# Sequence variants of an antibody Fv against a DUF4440 domain-containing protein from Bacillaceae

The target was a DUF4440 domain-containing protein from Bacillaceae.

Target sequence: MTYDYQELNDLLANDFLEFGSSGNSYDKKAQLYAVSNRTTTNNSIQFTVTDFNIKLLASYVLLATYRTYRHNDSKLALRSSIWKLNEGKWQMIFHQGTPTT

Starting antibody Fv (VH and VL), with residues numbered sequentially along each chain: VH: QVQLQQSAAELARPGASVKMSCKASGYFADIEPIHWVKQRPGQGLEWIGYIVPFDGVAEYNQNFKDKTTLTADKSSSTAYMQLNSLTSEDSAVYYCAREGLYYSFTYWGQGTLVTVSA VL: DIVLTQSPASLAVSLGQRATISCRASESVEKDGRTWLNWFQQTPGQPPKLLIYGASNLQSGVPARFSGSGSGTDFSLNIHPMEEDDTAMYFCQQNVRLPYTFGGGTKLEIK

This is the structural model for those sequences.
């Protein structure tokens, strides 16, 4: 599950904010920079996604919640994302991962 | 697997109304906007508007806001378009379309032909 | 509204030669590091088929003889080499903002 630069640029709203599992925050620019510096040989991160749910928060605004298991290091996390419909397109405005143990 | 199935052709008289449907199936069928596009015979394409089946939120091209009514059924992921006060200018094929992974109209219905004649 | 002007309205090209179709936008279709200009092919009795997205990206399943170029307001679709199956109408489309708009179309046929 690897995004290229253009996929991530289209997916993320300009005001995107992420609170990472490590306790750091990242904006859209930081995420695009990270993808731009990724080597071609080493980014096969595998997730199992469970308990996926979508809730309407308001017109044009969705909350997605789910659970992930990262196979690379056996880390479990709860995930939330907020999506906004912009010019006919869903874009992510917020993401947060919360480690569960 | 994303598929859009449209209702059958309509024949109507001037001044009447017609209502057509577009059923979406496949991934995210209930949350992705279903767009509507008009094409008169031998002519170009006009974007009419979209509706999100999940919550019924719609956006209209101002040129069509008095002509069209978009509704949806969340449980079946079906969008509906009603054309009001029909004239010969409404004779056209009406397509529904949906954006795909790269935010472009990858998926199209087969079209619903509307013929308005006196 | 963003007006898309295609030229020529009609074009005849010999088999194996290059076809070039132009699309000019009344305002920039660039936003957030992407070009929101797409190209469609339509044969009679069929819905439009996506060829190119984001000005230059080839849609899956579309032959490599199709290519797109341009930026800002000036765009081109190229078909080389021209084949019999390429006889169709071609439309550019912008989806940078609502209302989405289409070019007037170009009829392409074999000379």

All structures, and all effects on binding, were computed from models; none has been tested by experiment.

## 1. VH Glu59→Leu, VH Tyr103→Met, VL Asp32→Asn, VL Leu98→Gly

The starting design served as the first parent sequence. In it, VH Glu59 hydrogen-bonded to target Tyr60. VH Tyr103 packed against target Asp10 and Lys89 and hydrogen-bonded to the backbone of Trp90. VL Asp32 bonded to Asn9 through its backbone and to Asn14 through its side chain, while VL Leu98 lay against Glu87 and also made a backbone hydrogen bond to it.

Grafting these four mutations onto the parent sequence was predicted to loosen its grip on the target, so the parent was kept. Leu59 made no lasting contact, and Met103 packed on Asp10, Leu11 and Lys89 without the bond to Trp90. Asn32 kept both hydrogen bonds; Gly98 kept only its backbone bond. A likely contributor was the loss of polar side chains at VH 59 and 103, since leucine and methionine could not replace those hydrogen bonds.

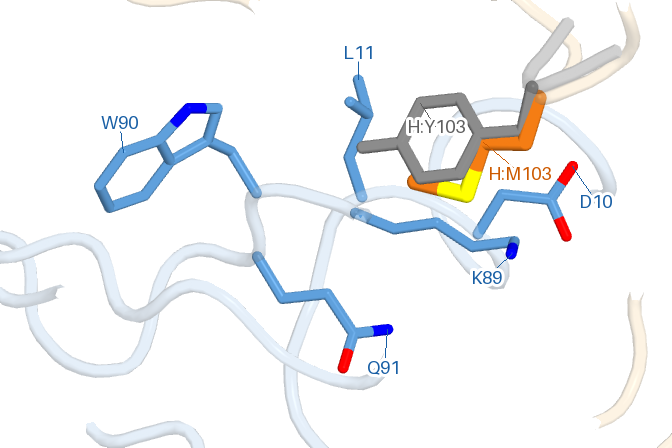
VH Tyr103→Met near target residues Asp10, Leu11, Lys89, Trp90 and Gln91, with the old side chain in gray, the new one in orange and the target in blue. Here and below, any dashes link polar atoms that lie close in one sampled model; the description keeps to bonds found in a majority of the models.

## 2. VL Arg97→Leu, VL Tyr100→Trp

In the parent, VL Arg97 packed on target Glu87. VL Tyr100 hydrogen-bonded to the backbone of Glu87 and to Lys89.

In terms of binding the target, this pair presumably made the binder far inferior to the parent sequence, which stayed in place. The model did not place either new side chain reliably, so contacts could not explain the result. Leucine did remove a positive charge facing the acidic Glu87, which may have mattered, but the two mutations were not separated.

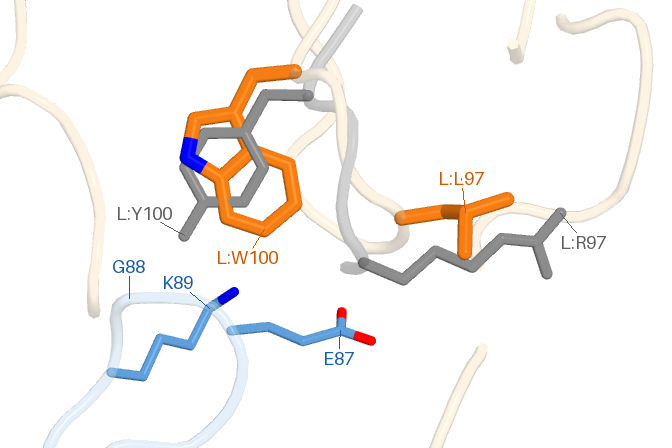
VL Tyr100→Trp and VL Arg97→Leu near target residues Glu87, Gly88 and Lys89.

## 3. VH Glu32→Ser, VH Glu99→Tyr, VL Asp32→Met, VL Arg97→His

VH Glu32 grazed target Trp90, and VH Glu99 made only slight contact with Gly88 and Lys89. VL Asp32 held Asn9 and Asn14 by hydrogen bonds, and VL Arg97 packed on Glu87.

With all four mutations in the binder, the variant was likely a poorer binder than the parent sequence, and none was carried forward. Tyr99 gained packing on Lys89, but Ser32 had no stable contact and His97 only skimmed Glu87. Met32 kept the backbone bond to Asn9 and packed on Asn14. VL Tyr100 lost its bond to Lys89. One plausible factor was that methionine's nonpolar side chain could not restore the hydrogen bond to Asn14.

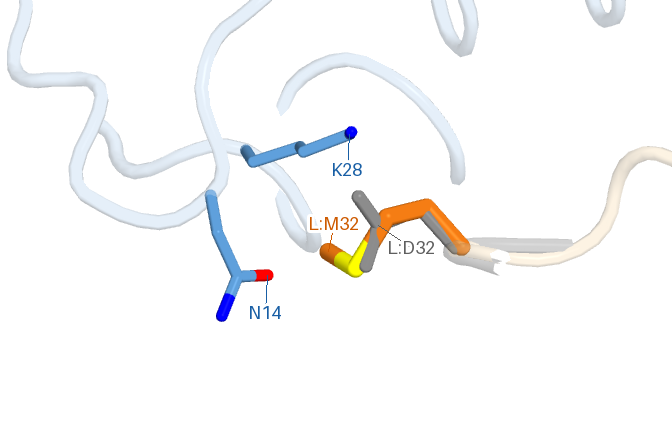
VL Asp32→Met near target residues Asn14 and Lys28.

## 4. VH Phe54→Tyr, VH Tyr103→Leu

VH Phe54 packed on target Ile54 and Leu56, a greasy patch. VH Tyr103 combined packing on Asp10 and Lys89 with a hydrogen bond to the backbone of Trp90.

Scoring the double variant suggested much poorer predicted binding to the target, and the parent sequence was retained. Neither new residue had a dependable modeled position. Leucine at VH 103 lacks a polar group for the bond to Trp90, a possible part of the loss; the share due to Tyr54 is unknown.

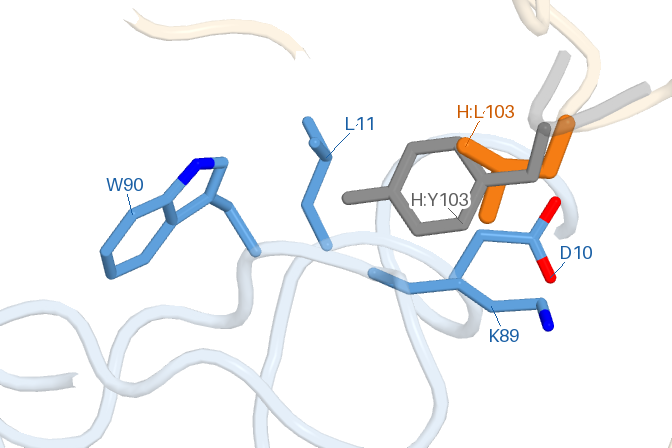
VH Tyr103→Leu near target residues Asp10, Leu11, Lys89 and Trp90.

## 5. VH Tyr103→Gln, VL Asp32→Ser

These positions again began with VH Tyr103 touching Asp10, Lys89 and Trp90, and VL Asp32 hydrogen-bonded to Asn9 and Asn14.

It seemed from the predictions that this variant would bind the target less strongly than the parent sequence, which therefore remained unchanged. Yet Gln103 kept the packing and the bond to the backbone of Trp90, Ser32 kept both hydrogen bonds, and VH Glu99 gained packing on Lys89. The listed contacts thus did not explain the decline. The mutations did remove an aromatic ring and a negative charge, either of which may have counted.

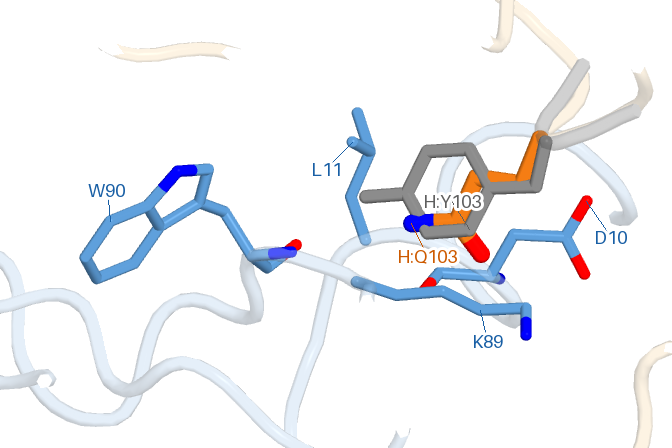
VH Tyr103→Gln near target residues Asp10, Leu11, Lys89 and Trp90.

## 6. VH Ile31→Met, VH Phe54→Asp, VH Asp55→Gly, VL Leu98→Asp

VH Ile31 packed on target Ile54 and Leu62 and made a backbone hydrogen bond to Trp90. VH Phe54 covered Ile54 and Leu56, with VH Asp55 also against Leu56. VL Leu98 sat on Glu87.

Grafting this set onto the parent sequence was predicted to loosen its grip on the target severely, and the set was dropped. No trustworthy placement emerged for any of the four. The likeliest problem was charge: aspartate at VH 54 suits a hydrophobic patch poorly. The individual effects remained unresolved.

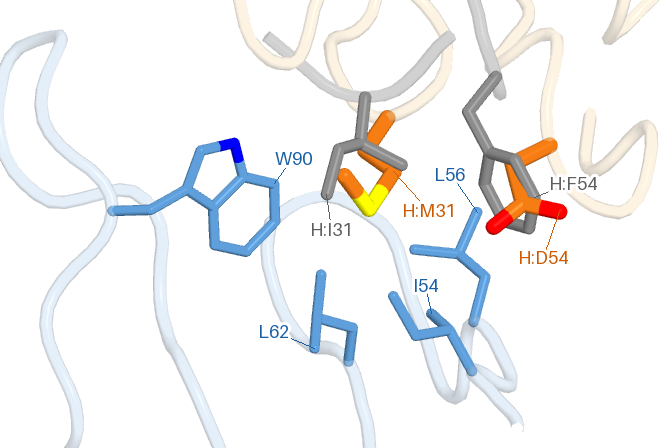
VH Ile31→Met and VH Phe54→Asp near target residues Ile54, Leu56, Leu62 and Trp90.

## 7. VH Phe54→Thr, VH Asp55→Asn, VH Glu59→Ile, VH Tyr103→Leu

The parent's Phe54 and Asp55 packed on the target's hydrophobic patch, Glu59 hydrogen-bonded to Tyr60, and Tyr103 bridged Asp10, Lys89 and Trp90.

In terms of predicted binding, the four mutations presumably made the binder far inferior to the parent sequence, which was kept. The new side chains could not be positioned with any certainty. Isoleucine and leucine offered no side-chain hydrogen bonds in place of those from Glu59 and Tyr103, which may explain part of the drop.

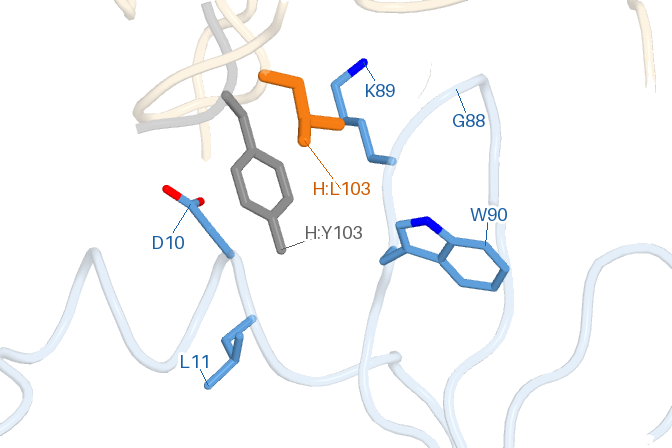
VH Tyr103→Leu laid onto the earlier design's pose, near target residues Asp10, Leu11, Gly88, Lys89 and Trp90.

## 8. VH Glu32→His, VH Glu59→Pro, VH Tyr102→Asn, VH Tyr103→Arg

VH Glu32 had a marginal contact with Trp90, and Glu59 bonded to Tyr60. Tyr102 packed on and hydrogen-bonded to target Glu7, beside Tyr103 with its contacts to Asp10, Lys89 and Trp90.

With these mutations in the binder, the variant was likely a poorer binder than the parent sequence, so the parent carried on. His32, Pro59 and Asn102 all lacked stable target contacts. Arg103 hydrogen-bonded to the backbones of Asp10 and Trp90, and VH Glu99 formed a salt bridge with Lys89. These gains evidently did not compensate in the model; proline's inability to replace Glu59's side-chain bond to Tyr60 was one possible reason.

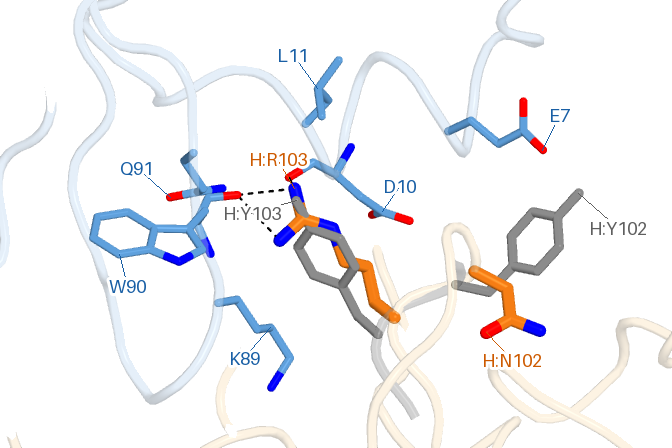
VH Tyr103→Arg and VH Tyr102→Asn near target residues Glu7, Asp10, Leu11, Lys89, Trp90 and Gln91.

## 9. VH Tyr103→Ile, VL Asn95→Ala, VL Leu98→Lys, VL Tyr100→Ser

Besides VH Tyr103, this variant altered three VL residues along the target's Glu87–Lys89 stretch. Asn95 made a backbone hydrogen bond to Lys89, Leu98 packed on and bonded to Glu87, and Tyr100 bonded to both Lys89 and the backbone of Glu87.

Scoring the combination suggested far poorer predicted binding to the target, and nothing was carried forward. The model left all four replacements without a reliable position. Two aromatic side chains disappeared together, a plausible source of lost packing, although no single mutation could be blamed.

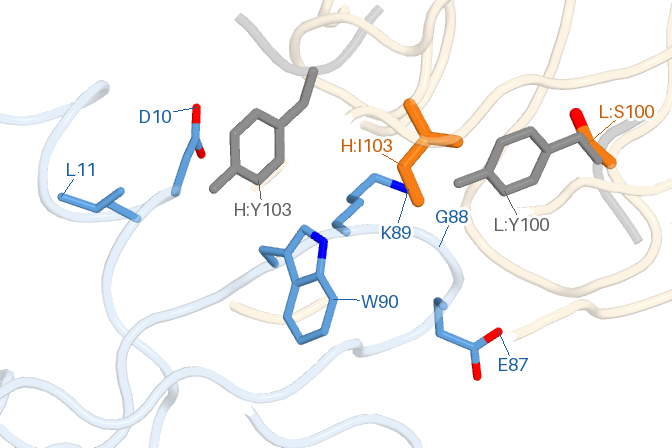
VH Tyr103→Ile and VL Tyr100→Ser laid onto the earlier design's pose, near target residues Asp10, Leu11, Glu87, Gly88, Lys89 and Trp90.

## 10. VH Tyr50→Glu, VL Asn95→Arg

VH Tyr50 packed on target Leu85 and Gly88. VL Asn95 held Lys89 through a backbone hydrogen bond.

It seemed that this variant would bind the target much less strongly than the parent sequence, again by prediction only, and the parent stood. Neither Glu50 nor Arg95 was placed convincingly. A charged glutamate is a poor substitute for an aromatic ring against leucine, which may have contributed, but Arg95 was not tested apart from it.

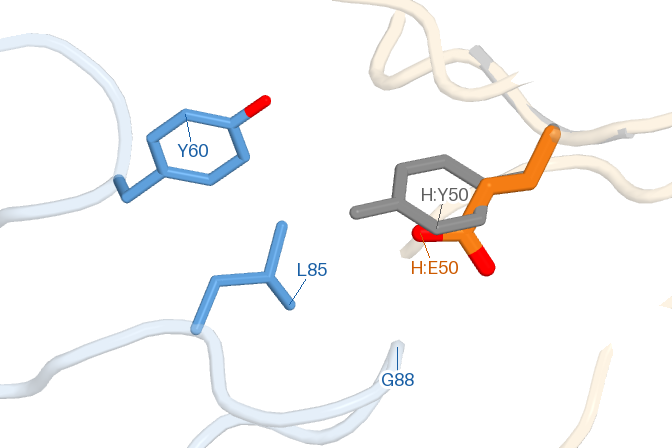
VH Tyr50→Glu laid onto the earlier design's pose, near target residues Tyr60, Leu85 and Gly88.

## 11. VL Asp32→His, VL Gly33→Leu, VL Arg34→Phe, VL Tyr100→Asp

VL Asp32 bonded to Asn9 and Asn14, and Gly33 lightly touched Gln6 and Asn9. Arg34 packed on target Asp10 and formed a salt bridge with it. Tyr100 bonded to Lys89 and the Glu87 backbone.

Grafting these mutations onto the parent sequence was predicted to loosen its grip on the target greatly, and they were discarded. No new side chain had a credible modeled position. Phenylalanine at VL 34 could neither pair with Asp10's charge nor hydrogen-bond to it through its side chain, a likely but unisolated cost.

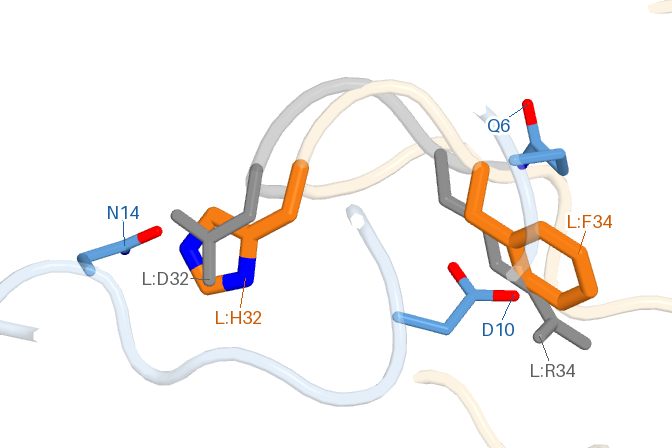
VL Asp32→His and VL Arg34→Phe near target residues Gln6, Asp10 and Asn14.

## 12. VH Glu99→Gln, VH Tyr102→Gly

VH Glu99 made faint contact with target Gly88 and Lys89. VH Tyr102 packed on Glu7 and hydrogen-bonded to it.

In terms of binding the target, the two mutations presumably made the binder superior to the parent sequence. Both were carried forward, giving a new parent. Gln99 hydrogen-bonded to the backbone of Gly88, and VH Pro33 gained packing on Leu85. Gly102 had no stable contact, and VL Tyr100 lost its bond to Lys89 while keeping the one to Glu87. The new polar contact from Gln99 may have helped, though the pair was not separated.

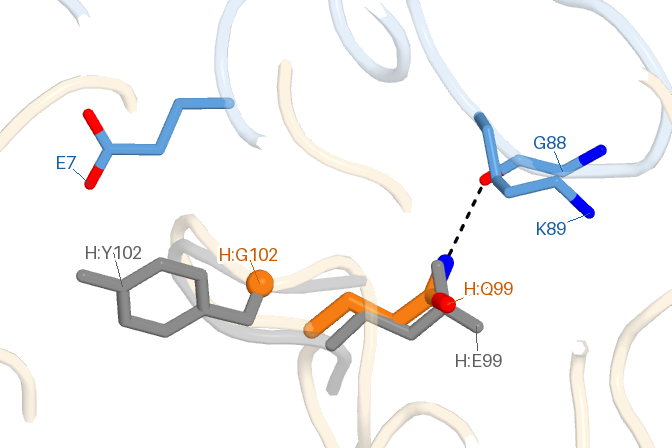
VH Glu99→Gln and VH Tyr102→Gly near target residues Glu7, Gly88 and Lys89.

## 13. VH Phe54→Leu, VL Arg34→Asn

In the new parent, VH Phe54 still packed on Ile54 and Leu56, and VL Arg34 still formed its salt bridge with Asp10.

With both mutations in the binder, the variant was likely a poorer binder than the parent sequence, which was left as it was. Leu54 only brushed Ile54. Asn34 packed on Asn9 and hydrogen-bonded to its side chain and backbone. VL Gly33 gained a backbone bond to Asn9 and VL Trp36 packed on Asp10, but VL Asp32 lost its hydrogen bonds and VH Gln99 lost its bond to Gly88. With contacts both gained and lost, the cause could not be assigned to either mutation.

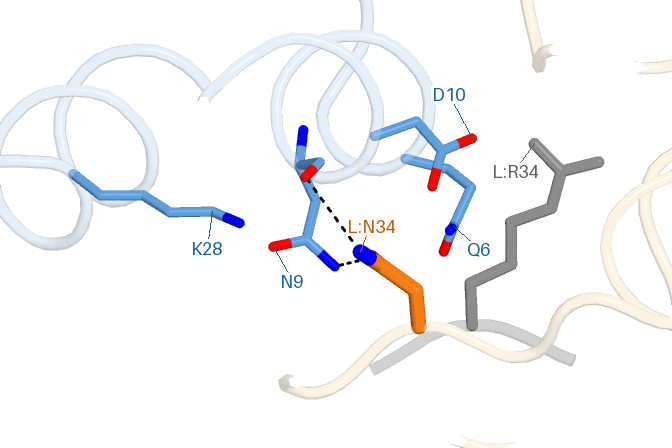
VL Arg34→Asn near target residues Gln6, Asn9, Asp10 and Lys28.

## 14. VH Gln99→Asp, VL Tyr100→Glu

VH Gln99 and VL Tyr100 each hydrogen-bonded to the target backbone, at Gly88 and Glu87 respectively.

Scoring this variant suggested poorer predicted binding to the target, and the parent sequence was unchanged. Asp99 retained only weak contact with Gly88 and Lys89, and Glu100 had no stable contact. VL Asn95 gained packing on Lys89, while VL Arg97 lost its packing on Glu87. Placing a negative charge at VL 100, close to the acidic Glu87, was probably unfavorable.

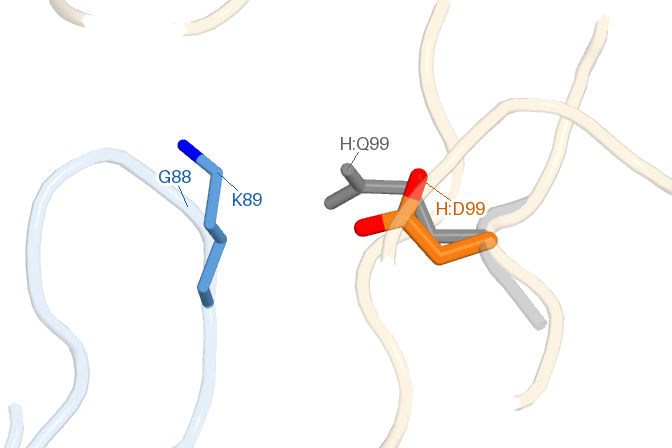
VH Gln99→Asp near target residues Gly88 and Lys89.

## 15. VH Glu59→Ile, VL Asp32→Gln, VL Gly33→Tyr, VL Leu98→Tyr

VH Glu59 packed on and hydrogen-bonded to target Tyr60. VL Asp32 bonded to Asn9 and Asn14, Gly33 lay near Gln6 and Asn9, and Leu98 covered Glu87.

It seemed that this variant would bind the target far less strongly than the parent sequence, as predicted, so the parent persisted. Ile59 barely met Tyr60. Gln32 held and packed on Asn14 but lost Asn9, to which Tyr33 now made a backbone bond. Tyr98 kept the Glu87 contacts and added Gly88, while VH Gln99 lost its Gly88 bond and VL Arg97 its packing. Loss of the polar Glu59–Tyr60 contact may have contributed, but contacts alone did not account for so large a drop.

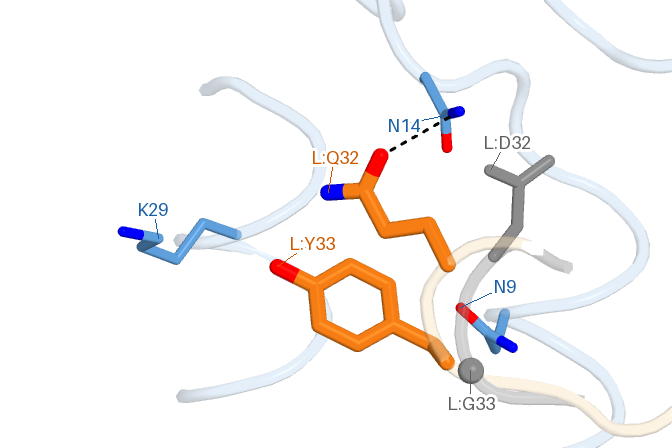
VL Asp32→Gln and VL Gly33→Tyr near target residues Asn9, Asn14 and Lys29.

## 16. VH Asp55→Ser, VL Arg34→Asn, VL Trp36→Tyr, VL Tyr100→Trp

VH Asp55 packed on target Leu56. VL Arg34 paired with Asp10, VL Trp36 packed on Lys89, and VL Tyr100 bonded to the backbone of Glu87.

Grafting these four mutations onto the parent sequence was predicted to improve its grip on the target, and all four entered the next parent. Ser55 still packed on Leu56. Asn34 packed on Asn9 and hydrogen-bonded to Asn9, Asp10 and the backbone of Gln6, Tyr36 bonded to Asp10, and Trp100 packed on Lys89. VH Tyr103 added a bond to the Asp10 backbone, VH Val57 reached Ser59, and VH Leu101 packed on Glu7. Packing by VH Pro33 on Leu85 and VL Arg97 on Glu87 was lost. Polar contacts to Asp10 plausibly made up for the missing salt bridge, but the four effects were not isolated.

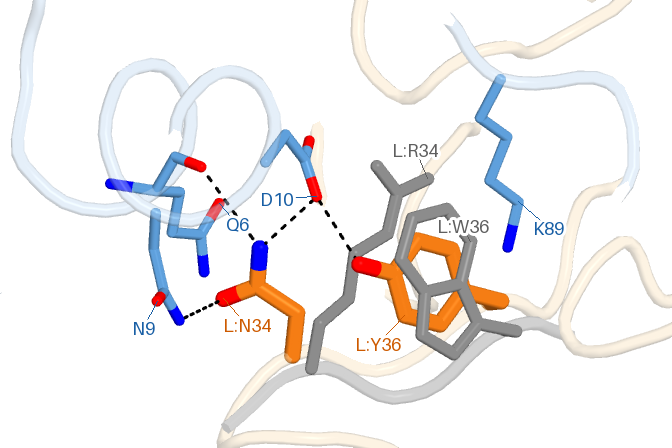
VL Arg34→Asn and VL Trp36→Tyr near target residues Gln6, Asn9, Asp10 and Lys89.

## 17. VH Phe54→Leu, VH Leu101→Lys

VH Phe54 now packed on target Ile54, Leu56 and Leu62, and VH Leu101 packed on Glu7.

In terms of predicted binding, the pair presumably made the binder superior to the parent sequence, and both mutations were retained. Leu54 packed on Leu56 alone, and Lys101 stayed against Glu7. VH Tyr50 gained a hydrogen bond to the backbone of Gly88, while VL Val96 lost its backbone bond to Lys89. Lysine's positive charge beside the acidic Glu7 may have helped; the part played by Leu54 was unclear.

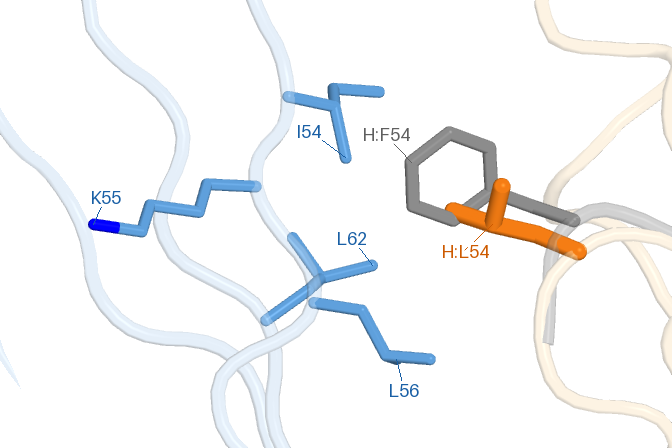
VH Phe54→Leu near target residues Ile54, Lys55, Leu56 and Leu62.

## Final sequence and what the target favored

The variant from section 17 was the overall best, with predicted binding far better than that of the starting design. It carried VH Leu54, Ser55, Gln99, Lys101 and Gly102, and VL Asn34, Tyr36 and Trp100.

Final sequence: VH: QVQLQQSAAELARPGASVKMSCKASGYFADIEPIHWVKQRPGQGLEWIGYIVPLSGVAEYNQNFKDKTTLTADKSSSTAYMQLNSLTSEDSAVYYCARQGKGYSFTYWGQGTLVTVSA VL: DIVLTQSPASLAVSLGQRATISCRASESVEKDGNTYLNWFQQTPGQPPKLLIYGASNLQSGVPARFSGSGSGTDFSLNIHPMEEDDTAMYFCQQNVRLPWTFGGGTKLEIK

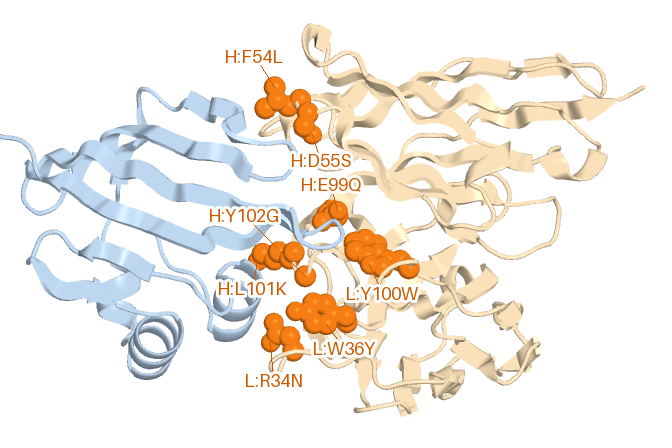
The whole final complex, with the target in pale blue, the binder in pale orange and the side chains that differ from the start as orange spheres.

The predictions favored a mixed interface. On VH, a hydrophobic side chain at 54 suited the Ile54–Leu56 patch: aspartate, threonine and tyrosine all appeared in much weaker variants, while leucine appeared in one weaker and one stronger variant. Ile31 and Tyr50 were best kept, though each was tested only once and in company. Position 55 accepted serine in a favorable combination.

Tyr103 and Glu59 were the most consistent VH positions to preserve. Every variant that replaced either was predicted to be weaker, even when glutamine at 103 kept the listed contacts, but other mutations were always present. Gln99 was favored for its bond to Gly88, and Lys101 suited acidic Glu7. Tyr102 was dispensable in at least one setting, since glycine there accompanied a gain.

On VL, the predictions favored keeping Asp32, Gly33, Asn95 and Leu98; all their replacements fell in weaker variants, without being isolated. Near Asp10, polar Asn34 and Tyr36 worked together in the final design, whereas phenylalanine at 34 did not succeed. Position 100 favored an aromatic side chain, but tryptophan's benefit depended on its partners. Acidic residues there, close to Glu87, were best avoided, as were charges against the hydrophobic patch and the loss of polar contacts to Tyr60 and Trp90.